Student: The target is a winged helix-turn-helix transcriptional regulator from Acidobacteriaceae: MTALPELPCACMSARRLARILTRLYAEEMVGHMEPAQFGLLQMMEHMPLCTQAGLAHALCMDKTTVSRDIAVMKKRGWVEGGRGGLRVTPIGRRLLADTMPHWQRAQKRLRKALGDDGWQALFAAMRAVSYEASA

The starting nanobody, numbered sequentially, is: QVQLQESGGGLVQPGGSLRLSCAASGDVRSIVGVGWYRQSPGKQRELVATILIGYGADHVYSVKGRFTISRENAKNAWYLQMNSLKPEDTGVYYCHAFDVDNKSSWGQGTQVTVSS

Predicted starting complex, target first:
């Protein structure tokens, strides 16, 4: 990361942070899968009877974006969909397992950059914002 | 690390109900999601319900409407309410937690037996 100007808007700053993090993770995961695809597969492994609507809701993602990503992963054989919901295929699970160490390196780099306090503050902020949105 | 302890299993007649409990200790603030898995005789563990941690807006997912996962406020405990139980629900039920690094913690399991 390079030195960047301070932005006068929390929303703009958060969006820039998301872009920076996506680039960091993509660098570590080169040759495997895109960070967004990895995130969707991880979430699908934790969600029984997973639907596109359920994924969009859980991730606060636009429904069209989720649909497009799922279609790509289905075409690659990583995801299959039935009337009972989406699931990760054996091929998808193998790729997820192969990608996991690279993703973990990205996690470690981010945690080192933030320090323990910054790491905890990041997730505390996400919880606080989610609480306000639900009040 | 996180330690999980299940309780509430037992013998129940078809059509009955059970409430399983999962108590967490250790680094409980690291938990971002909790799931219940069951292992039927001769089968692999399967995920039956998940709760993704939120405040006021937890996200709950379940394989069947008969099974409901919930979180007890302030106690680091999660429950699986199982209604209208059937013999095929027999198995060992495991509490599972994961953190932001997608690291898993598992309980020892609690036996649920549904029979006449």

Tutor: All structures and effects here are computed predictions, and real binding may differ.

Student: What happens with leucine in place of the nanobody's Ile31, phenylalanine for Tyr55, leucine for Val100 and threonine for Asp101?

Tutor: The predicted effect is strongly negative, with no reliable placement on the target. Originally, Tyr55 in CDR2 rests on target Tyr131, and Val100 in CDR3 on target Trp119 and Phe123. Threonine cannot reproduce Asp101's salt bridge to target Arg111, which may contribute.

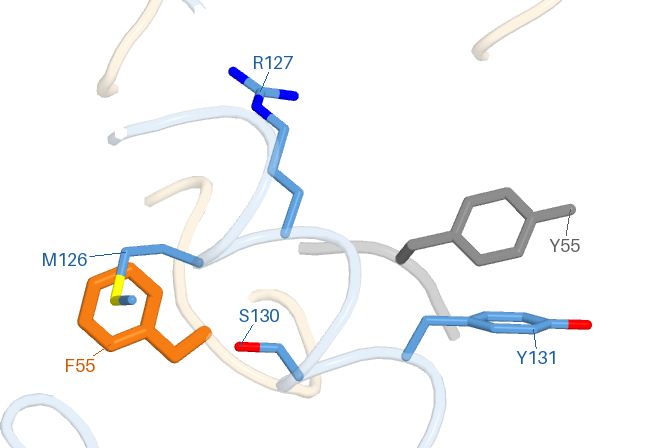
Phenylalanine for Tyr55, overlaid on the earlier pose near target Arg127 and Tyr131, with the old side chain gray, the new orange and the target blue. In every panel, a dashed line is a polar contact in that particular model; the discussion ignores those that don't recur across predictions.

Student: And arginine in place of Tyr55, alanine for Gly56 and isoleucine for Val100?

Tutor: Again the predicted effect is very negative, and the pose is uncertain. Gly56 has no steady contact to lose, so removing Tyr55's ring or crowding Val100's site seems likelier to matter.

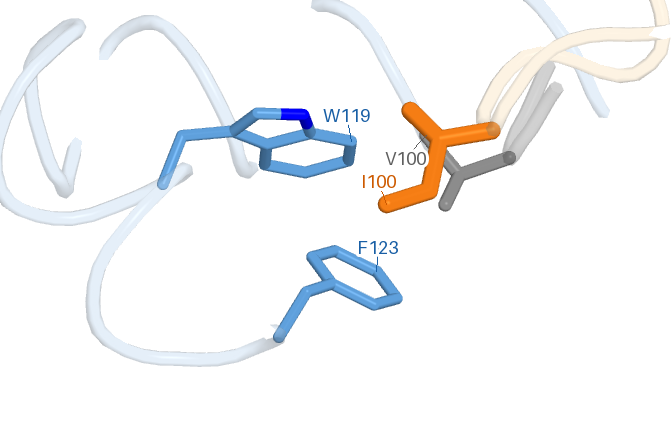
Isoleucine for Val100, by target Trp119 and Phe123.

Student: What about valine in place of both Leu52 and Tyr55, with leucine for His96 and Phe98?

Tutor: This mutant has a large negative predicted effect and no dependable pose. Leu52 and His96 only graze the target, but Tyr55 and Phe98 lie against its Tyr131 and His46, where flat rings may fit better.

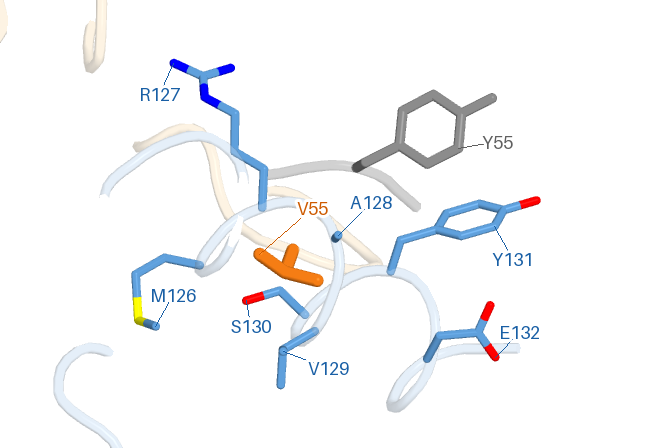
Valine for Tyr55, overlaid on the earlier pose near target Tyr131.

Student: Suppose we put methionine in place of Val34, threonine for Ala57, glutamine for Val100 and phenylalanine for Asn102?

Tutor: The predicted effect is negative. Phe102 gives up asparagine's hydrogen bond to target His46 and settles against target Phe38, Gln42, His46 and Trp103. Gln100 hydrogen-bonds to target Trp119. However, the nanobody shifts and its Thr50 loses a bond to the His46 backbone, perhaps outweighing those gains.

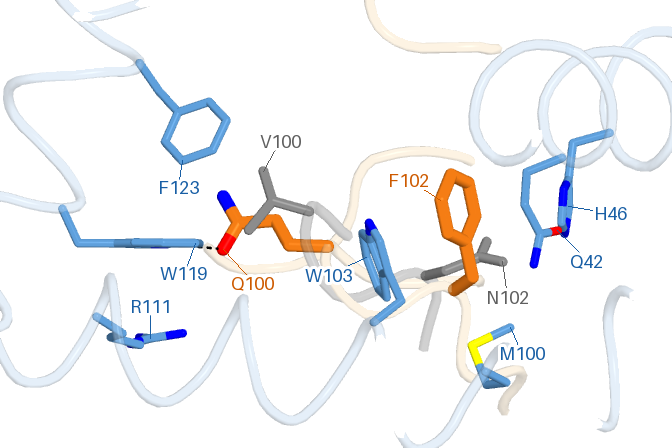
Glutamine for Val100 and phenylalanine for Asn102, near target His46, Trp103 and Trp119.

Student: How about isoleucine in place of Leu52, proline for Tyr55 and tryptophan for Phe98?

Tutor: Strongly negative, in the prediction, with no trustworthy pose. Proline removes the ring against target Tyr131 and constrains CDR2, while tryptophan might crowd target His46. The starting nanobody remains the working design.

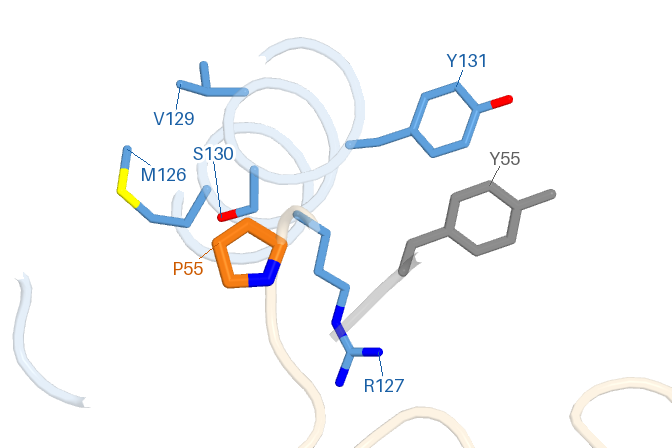
Proline for Tyr55, overlaid on the earlier pose near target Tyr131.

Student: What of tryptophan in place of Arg29, asparagine for Thr50, leucine for Ala57 and phenylalanine for Asn102?

Tutor: The predicted effect is positive, and this becomes the working design. Where arginine had no steady contact, Trp29 in CDR1 lies against target Trp119, Gln120 and Phe123, its backbone bonding to target Arg127. Phe102 meets target Gln42, Met43, His46 and Trp103. Asn50 preserves the bond to the His46 backbone, and Leu57 makes no lasting contact. Burying aromatic surface probably helps, though no swap is isolated.

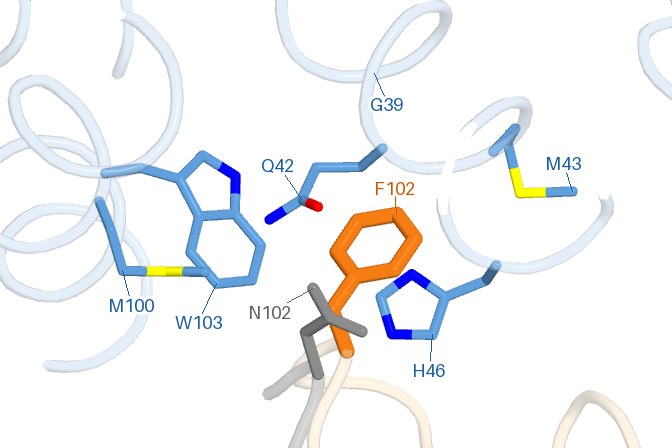
Phenylalanine for Asn102, among target Gln42, Met43, His46 and Trp103.

Student: From there, what about threonine in place of Asn50, alanine for Leu52 and glutamine for Val100?

Tutor: A large negative effect is predicted. Thr50 loses hold of target His46 and Met47, and the short Ala52 no longer reaches target Met43. Gln100 bonds to target Trp119, but the nanobody's Trp29 leaves target Phe123, suggesting that the added bond cannot repay the lost packing.

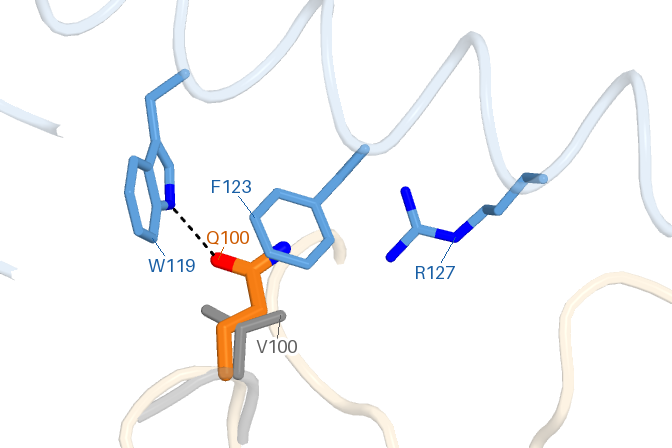
Glutamine for Val100, near target Trp119 and Phe123.

Student: And phenylalanine in place of Tyr55, threonine for Val100 and proline for Phe102?

Tutor: The predicted effect is sharply negative. The pose moves, and Pro102 trades the whole site around target His46 and Trp103 for target Gln104. Phe55 lacks the hydroxyl for bonding to target Arg127, and Thr100 loses the backbone bond to target Gln107.

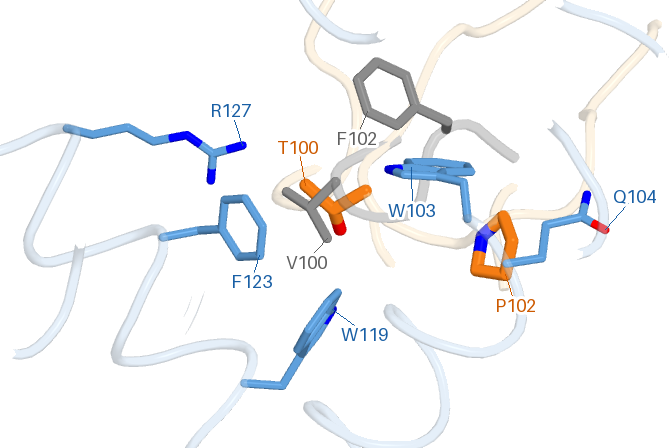
Proline for Phe102 and threonine for Val100, near target Trp103 and Phe123, with the old binder overlaid on the new pose.

Student: What does valine in place of Asn50 do, with leucine for Asp101 and threonine for Phe102?

Tutor: Its predicted effect is heavily negative, leaving no credible pose. Valine and leucine side chains cannot hydrogen-bond to target His46 and Gln107, and threonine is probably too small for Phe102's site.

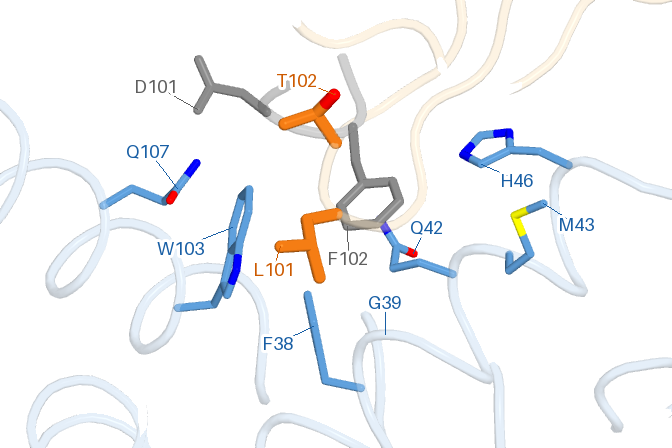
Threonine for Phe102 and leucine for Asp101, near target His46, Trp103 and Gln107.

Student: How about isoleucine in place of Leu52, proline for Phe98 and valine for Ser104?

Tutor: The prediction is negative. Ile52 keeps target Met43 and Met47 and adds Ala58, Pro98 retains target His46 and Met47, and position 104 stays peripheral. These contacts explain little, although the nanobody's Tyr55 loses its bond to target Arg127.

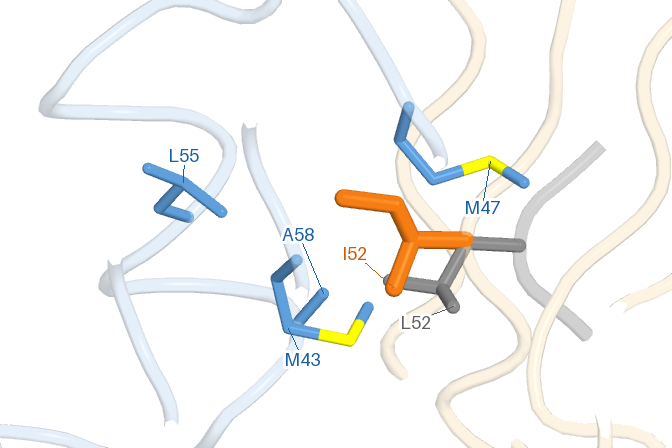
Isoleucine for Leu52, near target Met43, Met47 and Ala58.

Student: And threonine in place of Gly56, serine for Val100 and methionine for Asp101?

Tutor: Here the predicted effect is strongly negative. Small, polar Ser100 only brushes target Phe123, and Met101 leans on target Trp103. Both positions lose their bonds to target Gln107, the pose shifts, and the nanobody's Tyr55 leaves target Arg127 and Tyr131.

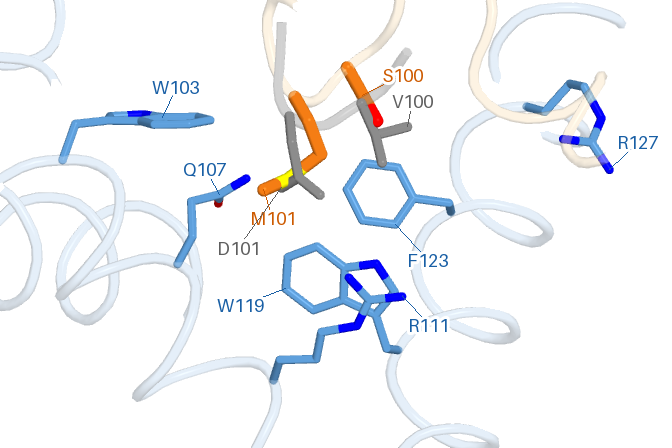
Serine for Val100 and methionine for Asp101, near target Trp103, Gln107 and Phe123.

Student: What about glutamine in place of Ser30, tyrosine for Asn50 and asparagine for Phe98?

Tutor: The effect is predicted to be very negative. Tyr50 and Asn98 largely abandon target His46 and Met47, while Gln30 stays marginal. The nanobody's framework also releases target Leu49, so tyrosine may be too bulky beside this target loop.

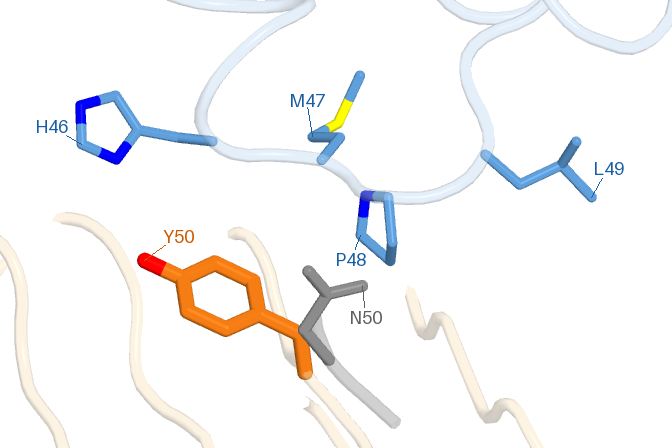
Tyrosine for Asn50, near target His46, Met47, Pro48 and Leu49.

Student: Suppose we use isoleucine in place of Asn50, tryptophan for Leu52, leucine for Val100 and serine for Asp101?

Tutor: That gives a large negative predicted effect. Trp52 spreads across target Met47, Cys50, Gly54 and Ala58, but the nanobody moves. Ile50 loses the bond to target His46, and Leu100 and Ser101 let go of target Gln107. A local gain seems to come at the expense of distant anchors.

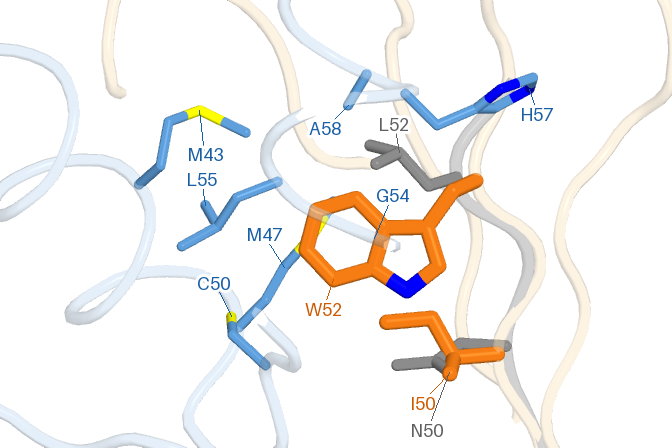
Tryptophan for Leu52 and isoleucine for Asn50, near target Met47 and Ala58, with the old binder overlaid on the new pose.

Student: And threonine in place of Ser30, leucine for Ile51 and tryptophan for Phe102?

Tutor: The predicted effect is positive, making this the working design. Trp102 keeps target Gln42, Met43, His46 and Trp103, including its backbone bond to His46. Thr30 and Leu51 only skim the target. The larger ring may fill the site better, but the unchanged partners cannot establish that.

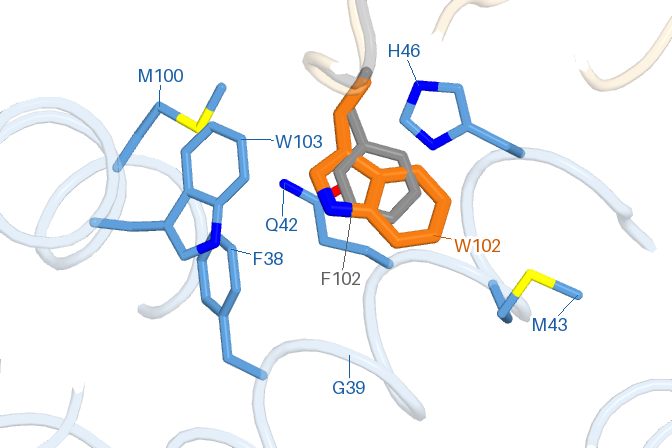
Tryptophan for Phe102, among target Gln42, Met43, His46 and Trp103.

Student: What about phenylalanine in place of Trp29, tryptophan for Gly54, tyrosine for His59 and leucine for Phe98?

Tutor: The prediction is strongly negative. Phe29 loses target Trp119 and Phe123, and Leu98 loses target Met47. Trp54 and Tyr59 both reach Met47, but the pose shifts, so the added bulk may displace the existing fit.

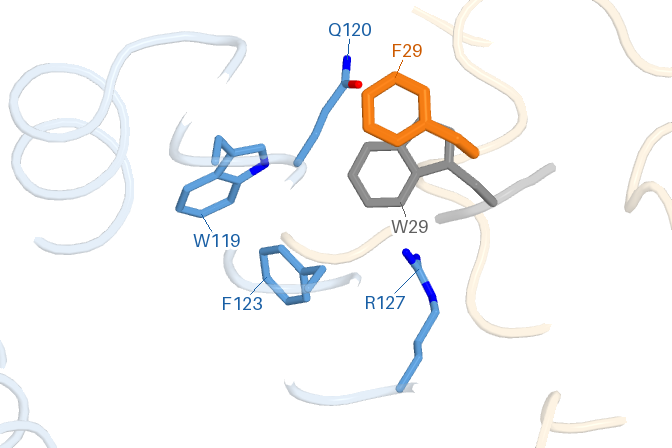
Phenylalanine for Trp29, near target Trp119, Gln120 and Phe123.

Student: And glutamate in place of Leu57, leucine for Phe98 and threonine for Asp101?

Tutor: A large negative effect is expected. Leu98 keeps its partners, but Glu57 draws back from target His57, and Thr101 exchanges the bond to target Gln107 for contact with target Trp103. The nanobody's Val100 and Trp102 lose their backbone bonds too, suggesting that aspartate helps position CDR3.

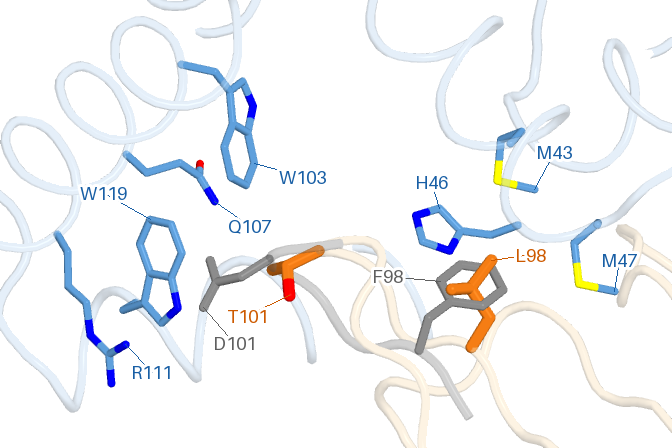
Threonine for Asp101 and leucine for Phe98, near target His46, Trp103 and Gln107.

Student: How about leucine in place of Trp29, threonine for Asn50, alanine for Leu52 and phenylalanine for Trp102?

Tutor: The predicted effect is deeply negative. Leu29 touches only target Ala124, Thr50 slips from target Met47, and Ala52 loses target Met43. Phe102 retains most of its site, so the other swaps are likelier causes.

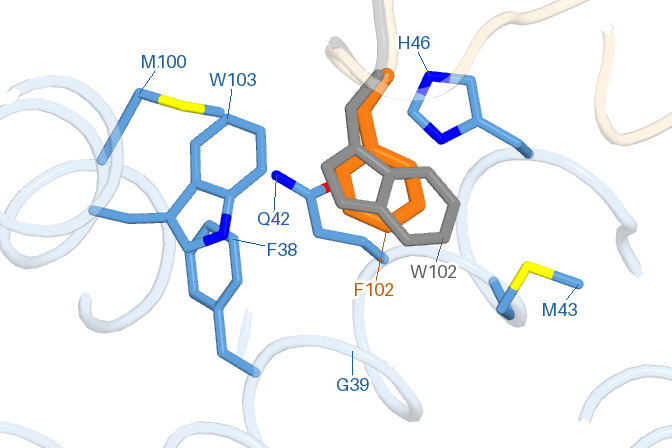
Phenylalanine for Trp102, near target Phe38, His46 and Trp103.

Student: What happens with serine in place of both Trp29 and Thr30, and threonine for Val100?

Tutor: Its predicted effect is negative. Neither serine holds the target, and Thr100 loses target Phe123 and the bond to target Gln107. Small polar groups seem poorly suited to this aromatic patch.

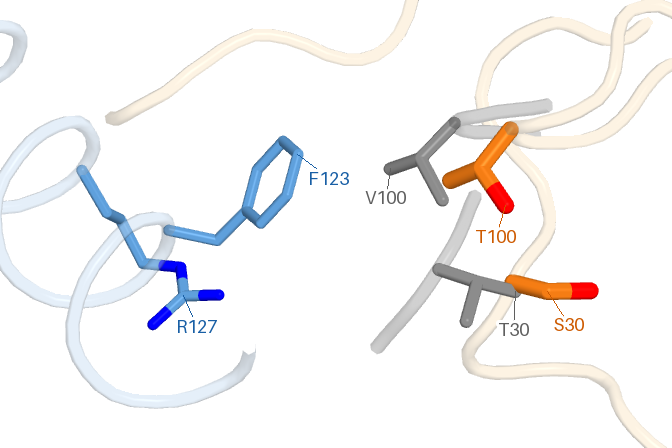
Threonine for Val100 and serine for Thr30, near target Phe123 and Arg127.

Student: Which design comes out best?

Tutor: The one carrying Trp29, Thr30, Asn50, Leu51, Leu57 and Trp102. Its predicted gain over the start is large, and its interface is confidently modelled: QVQLQESGGGLVQPGGSLRLSCAASGDVWTIVGVGWYRQSPGKQRELVANLLIGYGLDHVYSVKGRFTISRENAKNAWYLQMNSLKPEDTGVYYCHAFDVDWKSSWGQGTQVTVSS

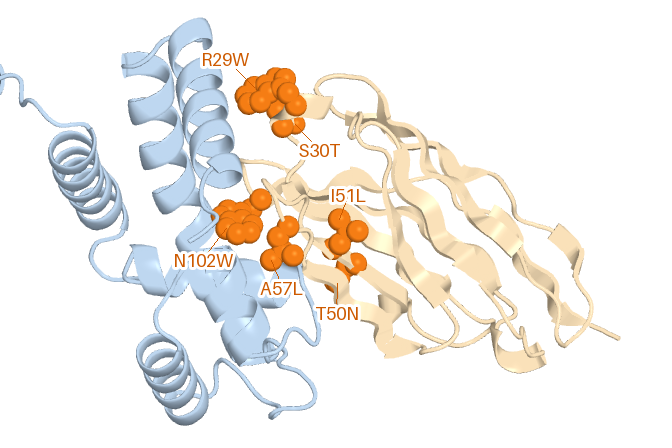
The final complex, with the target pale blue, the binder pale orange and side chains changed from the start as orange spheres.

Student: So what does this target want?

Tutor: The predictions favor large aromatics at two sites: binder Trp29 against target Trp119 and Phe123, and binder Trp102 between target His46 and Trp103. Around target Met43, His46 and Met47, they favor nonpolar Leu52 and Phe98 alongside compact Asn50. Binder Tyr55 offers a ring for target Tyr131 and a hydroxyl for Arg127, while binder Val100 and Asp101 pair a small nonpolar side chain with hydrogen bonds to target Gln107.

Since the swaps come in groups, each preference is an inference. Still, the predictions argue against small side chains at binder positions 29 and 102, replacing Tyr55, Val100 or Asp101, and adding CDR2 bulk that gains contacts by displacing these anchors.